The target is 4-carboxymuconolactone decarboxylase from Pseudomonadota.

Target sequence: MVNNPGHQAFGDFAPAAADFTDRVLFGEVWERPQLNSRDRSLITITNLVSQYRINELGFHIKKGIENGLSKEEIIEVITHLAFYAGWPAAMSALNIAKNVFKDLDI

Starting antibody Fv, numbered sequentially along each chain: VH: QVQLRESGPGLVKPSQTLSLTCTVSGDSISKSSLLWNWIRQRPGRGLEWIGYIFSRDTINYNPSLRSRIAISLETAKNQLSLRLSSVSAADTAIYYCARLDRLKGKKYHGLAFVFWGQGTLVTVSS VL: DIQMTQSPSSLSASVGDRVTITCRASHNNYNELNWYQQKPGKAPKLLIYAASTLQSGVPSRFSGSGSRTDFTLTISSLQPEDFAAYYCQQKGSIQITFGQGTRLEIK

Co-folded model of the target and the binder:
Amino acid sequence: MVNNPGHQAFGDFAPAAADFTDRVLFGEVWERPQLNSRDRSLITITNLVSQYRINELGFHIKKGIENGLSKEEIIEVITHLAFYAGWPAAMSALNIAKNVFKDLDI
Amino acid sequence: QVQLRESGPGLVKPSQTLSLTCTVSGDSISKSSLLWNWIRQRPGRGLEWIGYIFSRDTINYNPSLRSRIAISLETAKNQLSLRLSSVSAADTAIYYCARLDRLKGKKYHGLAFVFWGQGTLVTVSS
Amino acid sequence: DIQMTQSPSSLSASVGDRVTITCRASHNNYNELNWYQQKPGKAPKLLIYAASTLQSGVPSRFSGSGSRTDFTLTISSLQPEDFAAYYCQQKGSIQITFGQGTRLEIK
């Protein structure tokens, strides 16, 4: 089985939600041609930071790196969002990003 | 300097499993933020992407080969592995490992293959 | 799934000629298209990334242009060492796709 984050997270516990996550969200929505994968990651990270969704943010920061965002670009996005989404949200996001970058050895 | 080198048997019999190893020097394959790929080139044909592994646990395969591919890391030896099951003559090819790097562009950033191994020929024959 | 079609599949040209190779993608990729050169018996070498950016160490006679689905690699004054196969390539969210290749022969 290749990349299947829905099944890794919710496998036998929530099989329909896992299937929709892997097959529909990542297999269909993220493959639509109107936006490239880099921009989809940027938008998703921005939304998660702005809504203070810290549980999902680490996964999407990592996916952003996979899709071509740099460490510096992600830090810049979060820094920028401090002035639009609020300083506490940005500080929480920076902490999560720091841990993701440490795990990726960057 | 980052260097990649493929190794494995040059001859594999039909229906068996092809196993290749890519040894990486000058970089750590574990926790790397880069995408480590297998690519092949059948005789007289173009380049065909096989799959990649990112961060030890994110693996994507070419859909046409997906049911037969397994890519993994051996972090203790800093190696990338490819297994391709149920081979036939159509799997005869030069197999490359390659790293997909992030590069800064003028208007857009890019992901591109900068570092390639030298390639290893695998022949599938009785 | 992204499909890439290169044109022509082969061509012959003389030293000094201007050569153009095209690549048509099935999907708009926002200029995330790369060009590679492959000489016989060698691994591919990156020439152009992000549609138009020249890789370090690549001669300035190589250039890339185009956007959305149509892309062009140009060699402004062909040299004897440019005999090779040329491939375009792009990445979607999870898939990586190469064009079928263009074989350039020098007379």
């Amino acid at each position: 089985m290749v990349n299947n984050p829905g099944h890794q997270a919710f496998g036998d516990f929530a099989p329909a939600a896992a299937d929709f996550t892997d097959r529909v969200l990542f297999g269909e929505v993220w493959e639509r041609p109107q936006l490239n994968s880099r921009d989809r990651s940027l938008i998703t990270i921005t939304n998660l930071v702005s809504q203070y969704r810290i549980n999902e943010l680490g996964f999407h920061i990592k996916k952003g790196i996979e899709n071509g965002l740099s460490k510096e670009e992600i830090i810049e996005v979060i820094t920028h969002l401090a002035f639009y989404a609020g300083w506490p949200a940005a500080m929480s996001a920076l902490n999560i990003a720091k841990n993701v970058f440490k795990d990726l050895d960057i | 300097q980052v260097q990649l080198r493929e190794s494995g048997p040059g001859l594999v019999k039909p229906s068996q499993t092809l196993s290749l190893t890519c040894t990486v020097s000058g970089d750590s394959i574990s926790k790397s933020s880069l995408l480590w790929n297998w690519i092949r080139q059948r005789p007289g044909r173009g380049l065909e992407w096989i799959g990649y592994i990112f961060s030890r646990d994110t693996i994507n395969y070419n859909p046409s080969l997906r049911s037969r591919i397994a890519i993994s890391l051996e972090t203790a030896k800093n190696q990338l592995s490819l297994r391709l099951s149920s081979v036939s003559a159509a799997d005869t090819a030069i197999y490359y490992c390659a790293r997909l790097d992030r590069l800064k562009g003028k208007k857009y950033h890019g992901l591109a293959f900068v570092f390639w191994g030298q390639g290893t020929l695998v022949t599938v024959s009785s | 799934d992204i499909q890439m079609t290169q044109s022509p599949s082969s061509l012959s040209a003389s030293v000094g000629d201007r050569v153009t190779i095209t690549c048509r993608a099935s999907h708009n990729n926002y200029n995330e298209l790369n060009w590679y050169q492959q000489k016989p018996g060698k691994a591919p070498k990156l020439l152009i990334y992000a549609a138009s950016t020249l890789q370090s160490g690549v001669p300035s006679r190589f250039s890339g242009s185009g956007s959305r689905t149509d892309f062009t690699l140009t060699i402004s004054s062909l040299q004897p060492e440019d005999f090779a196969a040329y491939y375009c390539q792009q990445k979607g969210s999870i898939q990586i796709t190469f064009g079928q290749g263009t074989r350039l022969e020098i007379k």

All structures and binding effects here are predicted by computer, with no experimental measurement behind them.

## Round 1

What does heavy Y52K/Y61D, in CDR-H2, do to the starting design, our reference?

Result: The variant is expected to be a much weaker binder and is dropped. Heavy Y52 rests against target E66 and hydrogen-bonds to it, while heavy Y61 touches target V2. The variant cannot be placed reliably on the target, so its contacts are unknown. At least one tyrosine probably matters, even though lysine might seem a natural partner for glutamate.

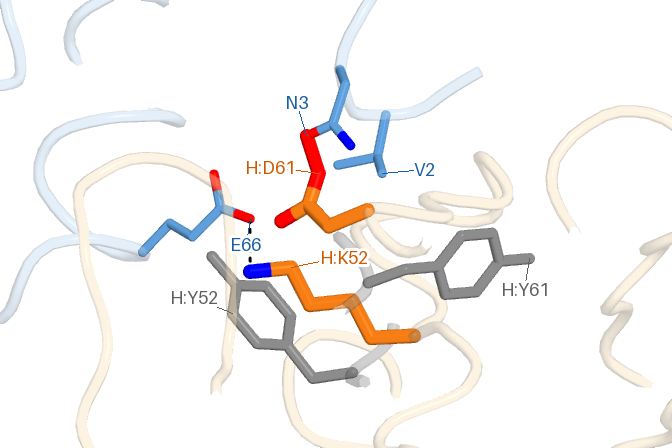
Heavy Y52K/Y61D with target V2, N3 and E66, showing old side chains in gray, new ones in orange and target residues in blue. In every panel, a dashed line is a polar contact in that particular model; some don't hold up in repeat predictions, and the text doesn't count them.

## Round 2

How does heavy R102Q in CDR-H3 fare alongside light Y30H in CDR-L1?

Result: Expected binding is about the same, so the reference stays. Glutamine keeps the arginine's hydrogen bonds to the backbone of target I65 and L69, but loses the one to G68 and the packing along G68 to S70. Light H30 still touches target N36, without the tyrosine's bond to the Q34 backbone. Those lost contacts appear dispensable here.

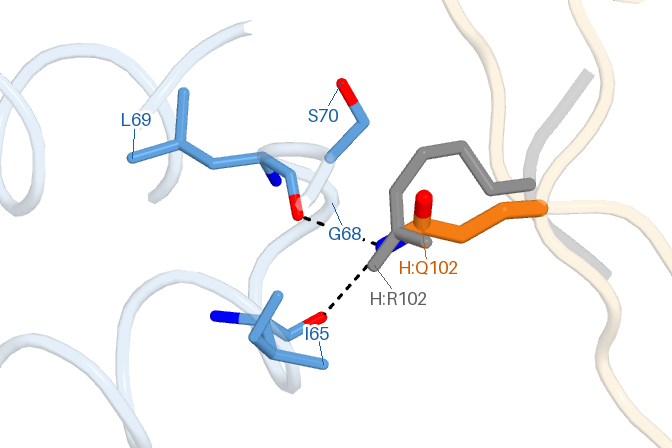
Heavy R102Q with target I65, G68, L69 and S70.

## Round 3

What follows from heavy L111F in CDR-H3 with light E32R in CDR-L1?

Result: This pair is expected to make a weaker binder and is set aside. Phenylalanine extends the leucine's contact with target G68 to N67. Light R32, however, gives up the glutamate's hydrogen bond to target N36 and lies against target R38, where positive charges may repel. Heavy S55 also loses its bond to target K62.

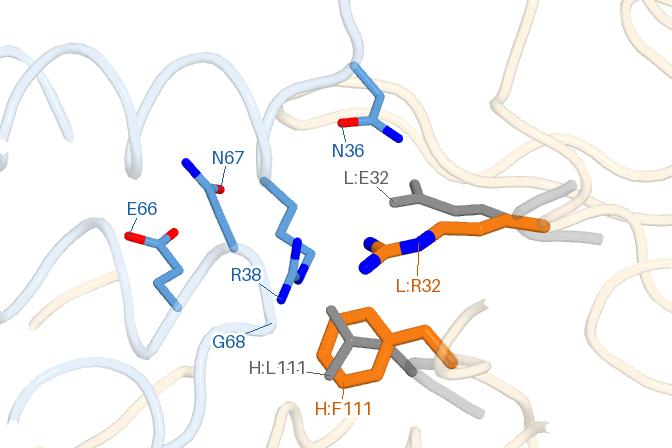
Heavy L111F and light E32R with target N36, R38, E66, N67 and G68.

## Round 4

How does CDR-H2 respond to heavy T58S/I59P?

Result: A weaker binder is expected, and neither change is kept. Heavy 58 has little contact either way. Heavy I59 forms a backbone hydrogen bond with target N3, whereas proline, which has no amide hydrogen, just rests against target V2. That loss or a stiffer loop may be responsible, and heavy R102 also loses its bond to target L69.

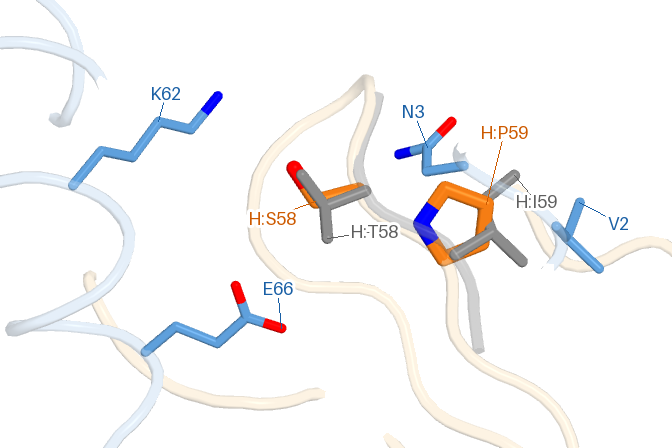
Heavy T58S/I59P with target V2, N3, K62 and E66.

## Round 5

What do threonines bring in heavy S55T (CDR-H2) and light I94T (CDR-L3)?

Result: The design is expected to be a comparable binder, leaving the reference unchanged. Heavy T55 retains the hydrogen bond to target K62 and adds packing against K62 and L104. Light T94 preserves the backbone bond to target E31. Light S93 gains a backbone bond to E31 too, while heavy R102 loses its bond to target G68, so gains and losses may cancel.

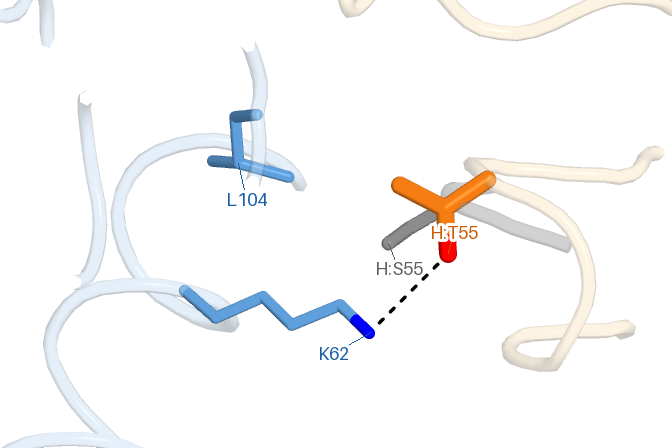
Heavy S55T with target K62 and L104.

## Round 6

What happens with smaller residues, heavy S32G in CDR-H1 and light I94S in CDR-L3?

Result: The variant is expected to be a stronger binder and becomes the reference. Where serine only grazed target L104, heavy G32 forms a backbone hydrogen bond with it, perhaps because glycine lets the loop settle closer. Light S94 keeps its backbone bond to target E31, in a helix, and adds one through its hydroxyl. Light S93 gains a backbone bond to E31 as well. Either change could be behind the gain.

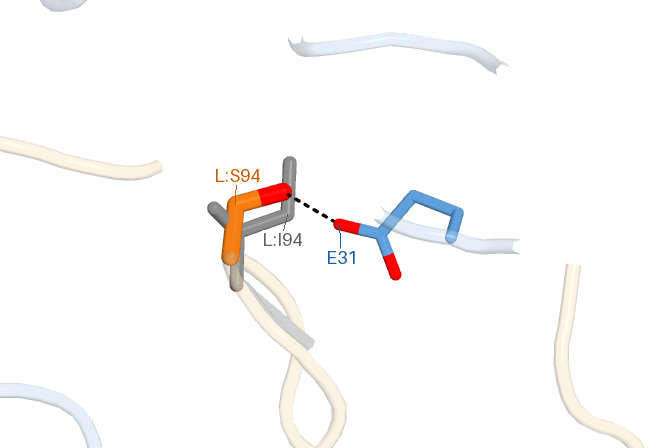
Light I94S with target E31.

## Round 7

Does heavy L35S in CDR-H1 with light S93L in CDR-L3 make a difference?

Result: No real change in binding is expected, and the reference stands. Heavy 35 loses only a faint contact with target E66. Light L93 reaches target F26 as well as W30, and its backbone bond moves from target E31 to S37. Light S94 loses its backbone bond to E31, which may offset the added hydrophobic contact.

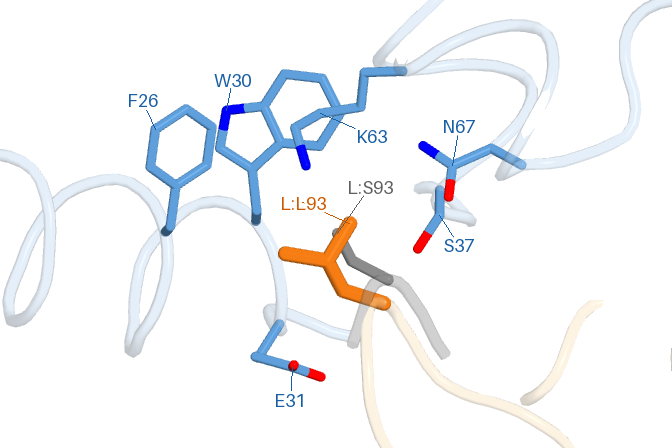
Light S93L with target F26, W30, E31, S37, K63 and N67.

## Round 8

What comes of heavy K31T and light Y30L, each in its chain's first CDR?

Result: We expect a similar binder, so the pair is not adopted. Heavy 31 only skims the target's C-terminal end with either residue. Light L30 lies against target L35 and N36 as tyrosine did, but cannot bond to the Q34 backbone. Again, that bond seems to matter little.

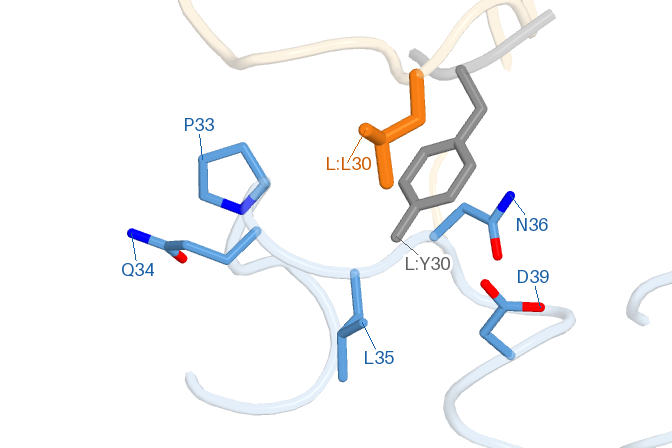
Light Y30L with target P33, Q34, L35, N36 and D39.

## Round 9

How does light Y30H behave when joined by light G92T in CDR-L3?

Result: This is expected to be a stronger binder, and both changes enter the reference. Light H30 keeps the packing against target L35 and N36 and hydrogen-bonds to the backbone of P33 instead of Q34. Light T92 offers target E31 a hydroxyl that glycine lacked, although light S93 loses its backbone bond there. Y30H was part of a neutral pair in round 2, which hints at threonine's contribution without isolating it.

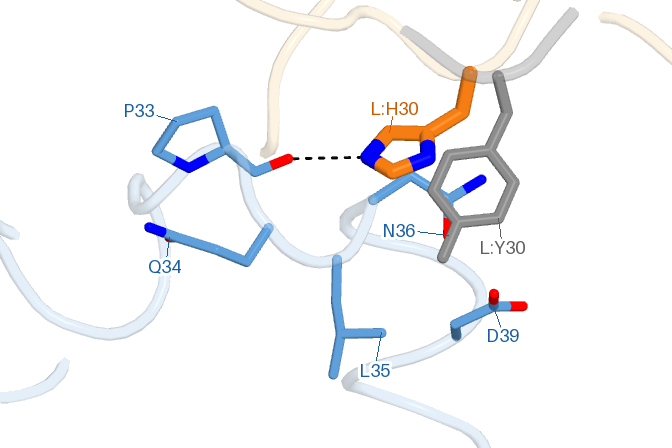
Light Y30H with target P33, Q34, L35, N36 and D39.

## Round 10

What is the effect of heavy R102E with light I96W in CDR-L3?

Result: The expectation is a weaker binder, so the reference holds. Heavy R102 lay against target G68 and S70, while glutamate brings a negative charge near target E73, a likely repulsion. Light 96 makes no lasting target contact with either residue. The bonds from heavy N60 to target E66 and light T92 to target E31 also disappear, though light K91 gains one to target S37.

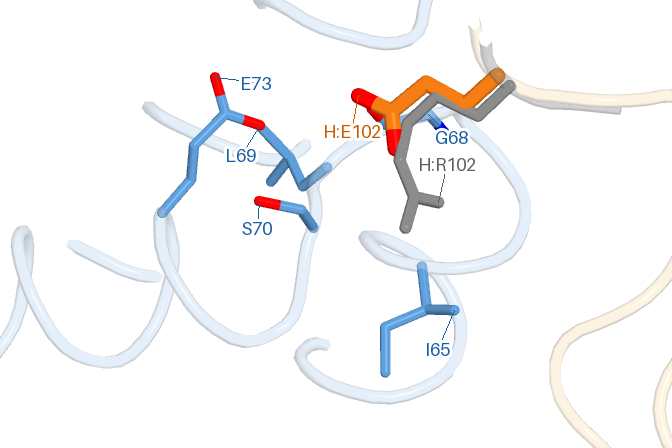
Heavy R102E with target I65, G68, L69, S70 and E73.

## Round 11

What if heavy G32K accompanies the reversion light T92G?

Result: The design is expected to be a weaker binder and is discarded. Heavy K32 touches target L104 and bonds to the D103 backbone, but glycine's backbone bond with L104 is gone. Light G92 cannot make threonine's side-chain bond to target E31. New bonds elsewhere, including light K91 to target N67, apparently do not compensate.

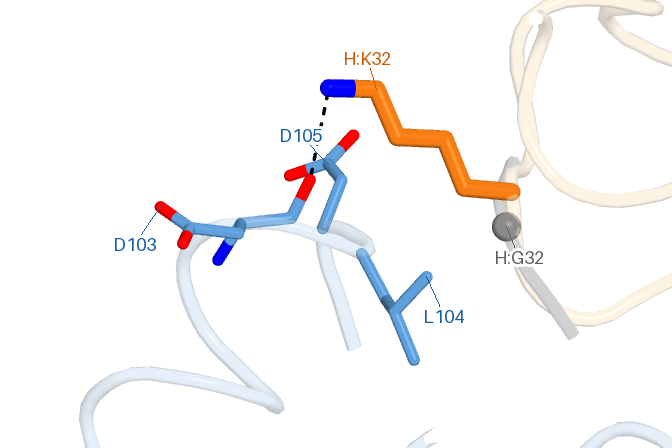
Heavy G32K with target D103, L104 and D105.

## Round 12

Where do heavy I59T and light S93G take the design?

Result: Together they are expected to give a stronger binder, which becomes the reference. Neither position has much target contact before or after. The neighboring light T92, though, trades its bond to target E31 for packing against N36 and backbone hydrogen bonding with S37, while heavy N60 loses its bond to target E66. Glycine may free CDR-L3 to fit better, but a contribution from I59T cannot be excluded.

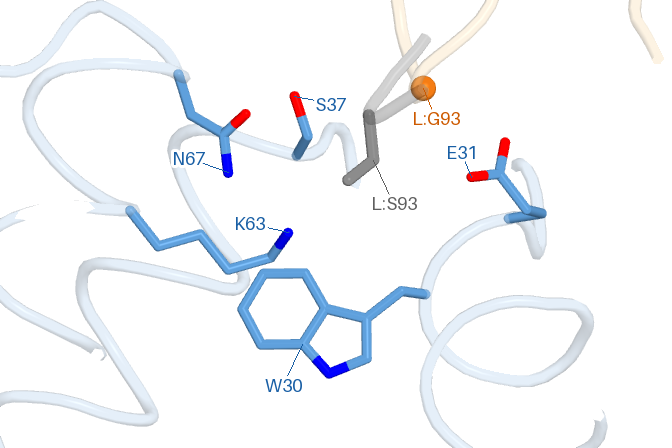
Light S93G with target W30, E31, S37, K63 and N67.

## Round 13

How does the interface take heavy F54W in CDR-H2 with light E32S?

Result: A much weaker binder is expected, and the reference is retained. Tryptophan keeps phenylalanine's packing against target K62, I65 and E66, reaches L104 and hydrogen-bonds to E66. Yet heavy D57 loses its salt bridge with target K62, and light S32 loses the glutamate's hydrogen bond and close contact with target N36. These losses may outweigh what the larger ring adds.

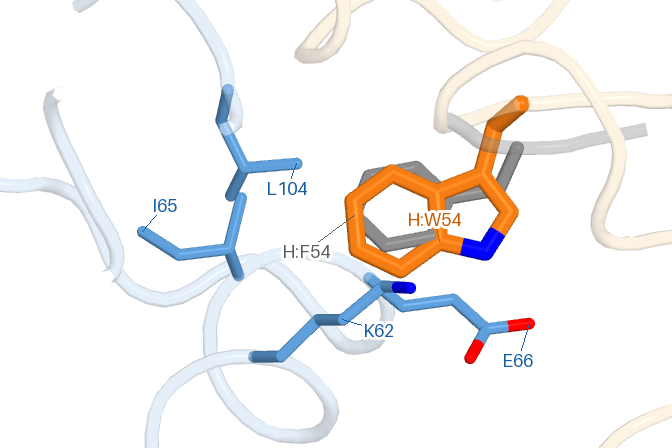
Heavy F54W with target K62, I65, E66 and L104.

## Round 14

What does heavy L35P/T59A do in CDR-H1 and CDR-H2?

Result: This variant is expected to be a weaker binder and is not kept. Both positions remain marginal to the interface, so their own contacts do not explain it. Proline may distort the fold: heavy S33 leaves target I106, and light T92 loses part of its hold on target N36 and S37, despite small gains elsewhere.

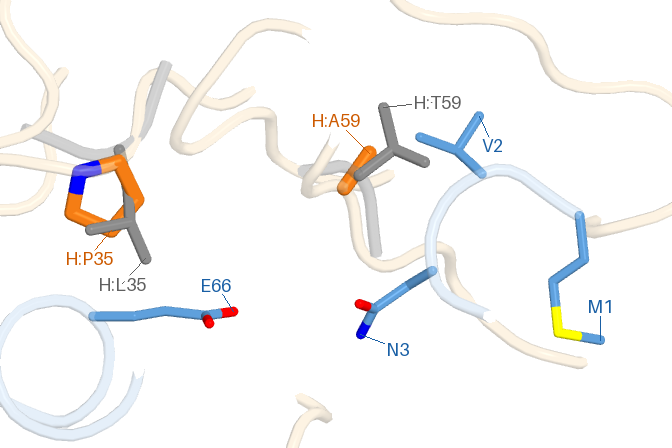
Heavy L35P/T59A with target M1, V2, N3 and E66.

## Round 15

How does heavy R102Q fare now, with the reversion light S94I?

Result: We expect a weaker binder and keep the reference. Heavy R102 now forms a salt bridge with target E73, despite lying near target R38. Glutamine touches target G68 and bonds to the L69 backbone, but cannot pair charges. Light I94 touches target E31 without serine's hydrogen bonds. Since R102Q was tolerated in round 2, the cost may lie in losing the serine or this newer salt bridge.

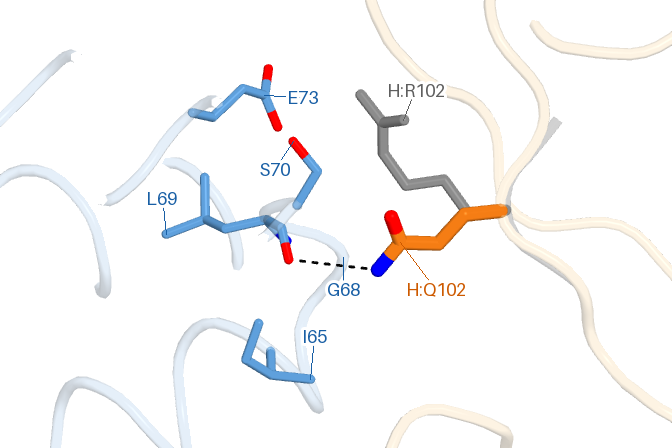
Heavy R102Q with target I65, G68, L69, S70 and E73.

## Round 16

What about heavy S30R/R102Y, in CDR-H1 and CDR-H3?

Result: The pair is expected to yield a weaker binder and is left behind. Heavy 30 stays peripheral. Heavy Y102 lies against target G68 and S70, but replaces the E73 salt bridge with a hydrogen bond and loses the G68 backbone bond. Light T92 also releases target N36 and S37, so the cost may be spread across both chains.

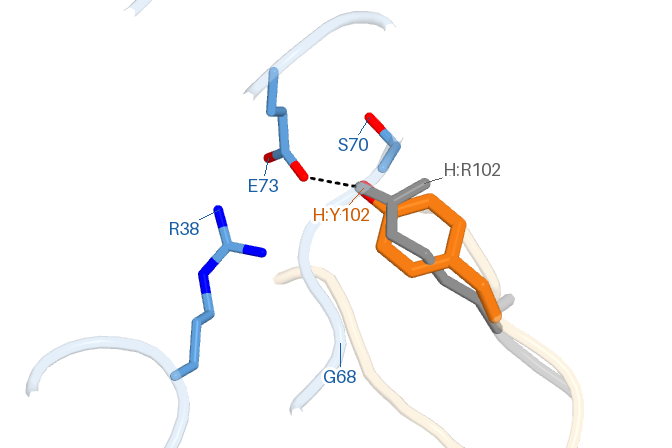
Heavy R102Y with target R38, G68, S70 and E73.

## Round 17

What results from heavy G32P/L111I, in CDR-H1 and CDR-H3?

Result: The design is expected to be a much weaker binder, so the reference stays. Heavy P32 touches target L104 and D105 but loses the backbone bond with L104, plausibly because proline is rigid and lacks an amide hydrogen. Heavy I111, branched nearer the backbone, loses leucine's contact with target G68. Either loss could contribute.

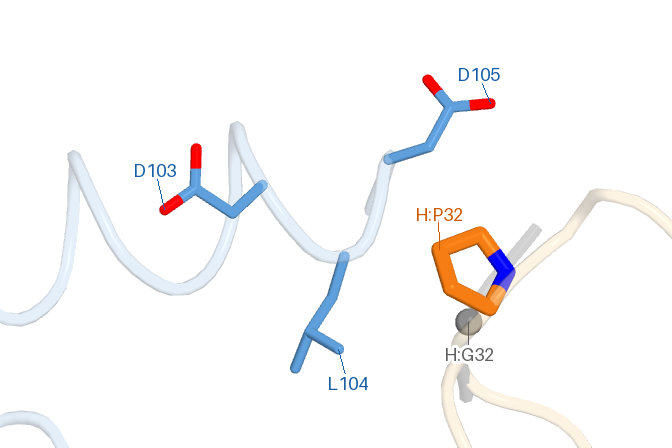
Heavy G32P with target D103, L104 and D105.

## What the target wants

The best design is the round 12 reference, carrying heavy S32G/I59T and light Y30H/G92T/S93G/I94S. It has a confidently modelled interface and is expected to be a much stronger binder than the start.

Final sequence: VH: QVQLRESGPGLVKPSQTLSLTCTVSGDSISKGSLLWNWIRQRPGRGLEWIGYIFSRDTTNYNPSLRSRIAISLETAKNQLSLRLSSVSAADTAIYYCARLDRLKGKKYHGLAFVFWGQGTLVTVSS VL: DIQMTQSPSSLSASVGDRVTITCRASHNNHNELNWYQQKPGKAPKLLIYAASTLQSGVPSRFSGSGSRTDFTLTISSLQPEDFAAYYCQQKTGSQITFGQGTRLEIK

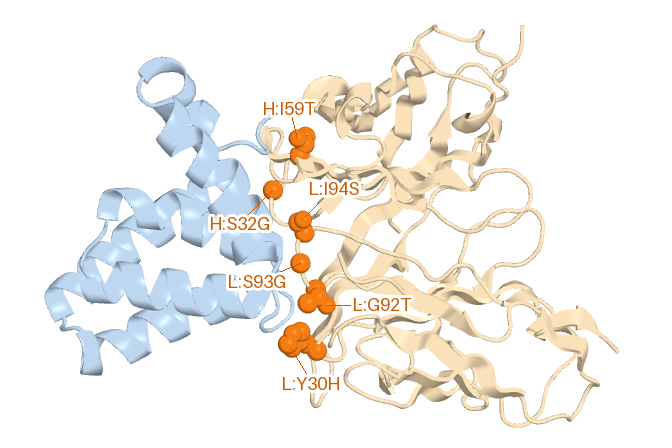
The whole final complex, with the target in pale blue, the binder in pale orange and side chains that differ from the start as orange spheres.

Because changes came in pairs, each position's preference is an inference. Along the target helix bearing K62, I65 and E66, the predictions favor aromatic heavy Y52 and F54, a small hydroxyl residue at heavy 55 and an acid at heavy 57. In the adjoining loop, heavy L111 covers target G68 and heavy R102 reaches toward target E73. Glycine at heavy 32 suits backbone pairing with target L104.

On the light chain, the predictions favor histidine at 30 and glutamate at 32 against the target's P33 to N36 loop. Small residues suit CDR-L3, with light T92 meeting target S37, a flexible light G93 beside it and light S94 bonding to target E31.

The predictions argue against like charges facing target R38 or E73, prolines at heavy 32, 35 or 59, and added bulk that comes at the cost of existing hydrogen bonds or salt bridges.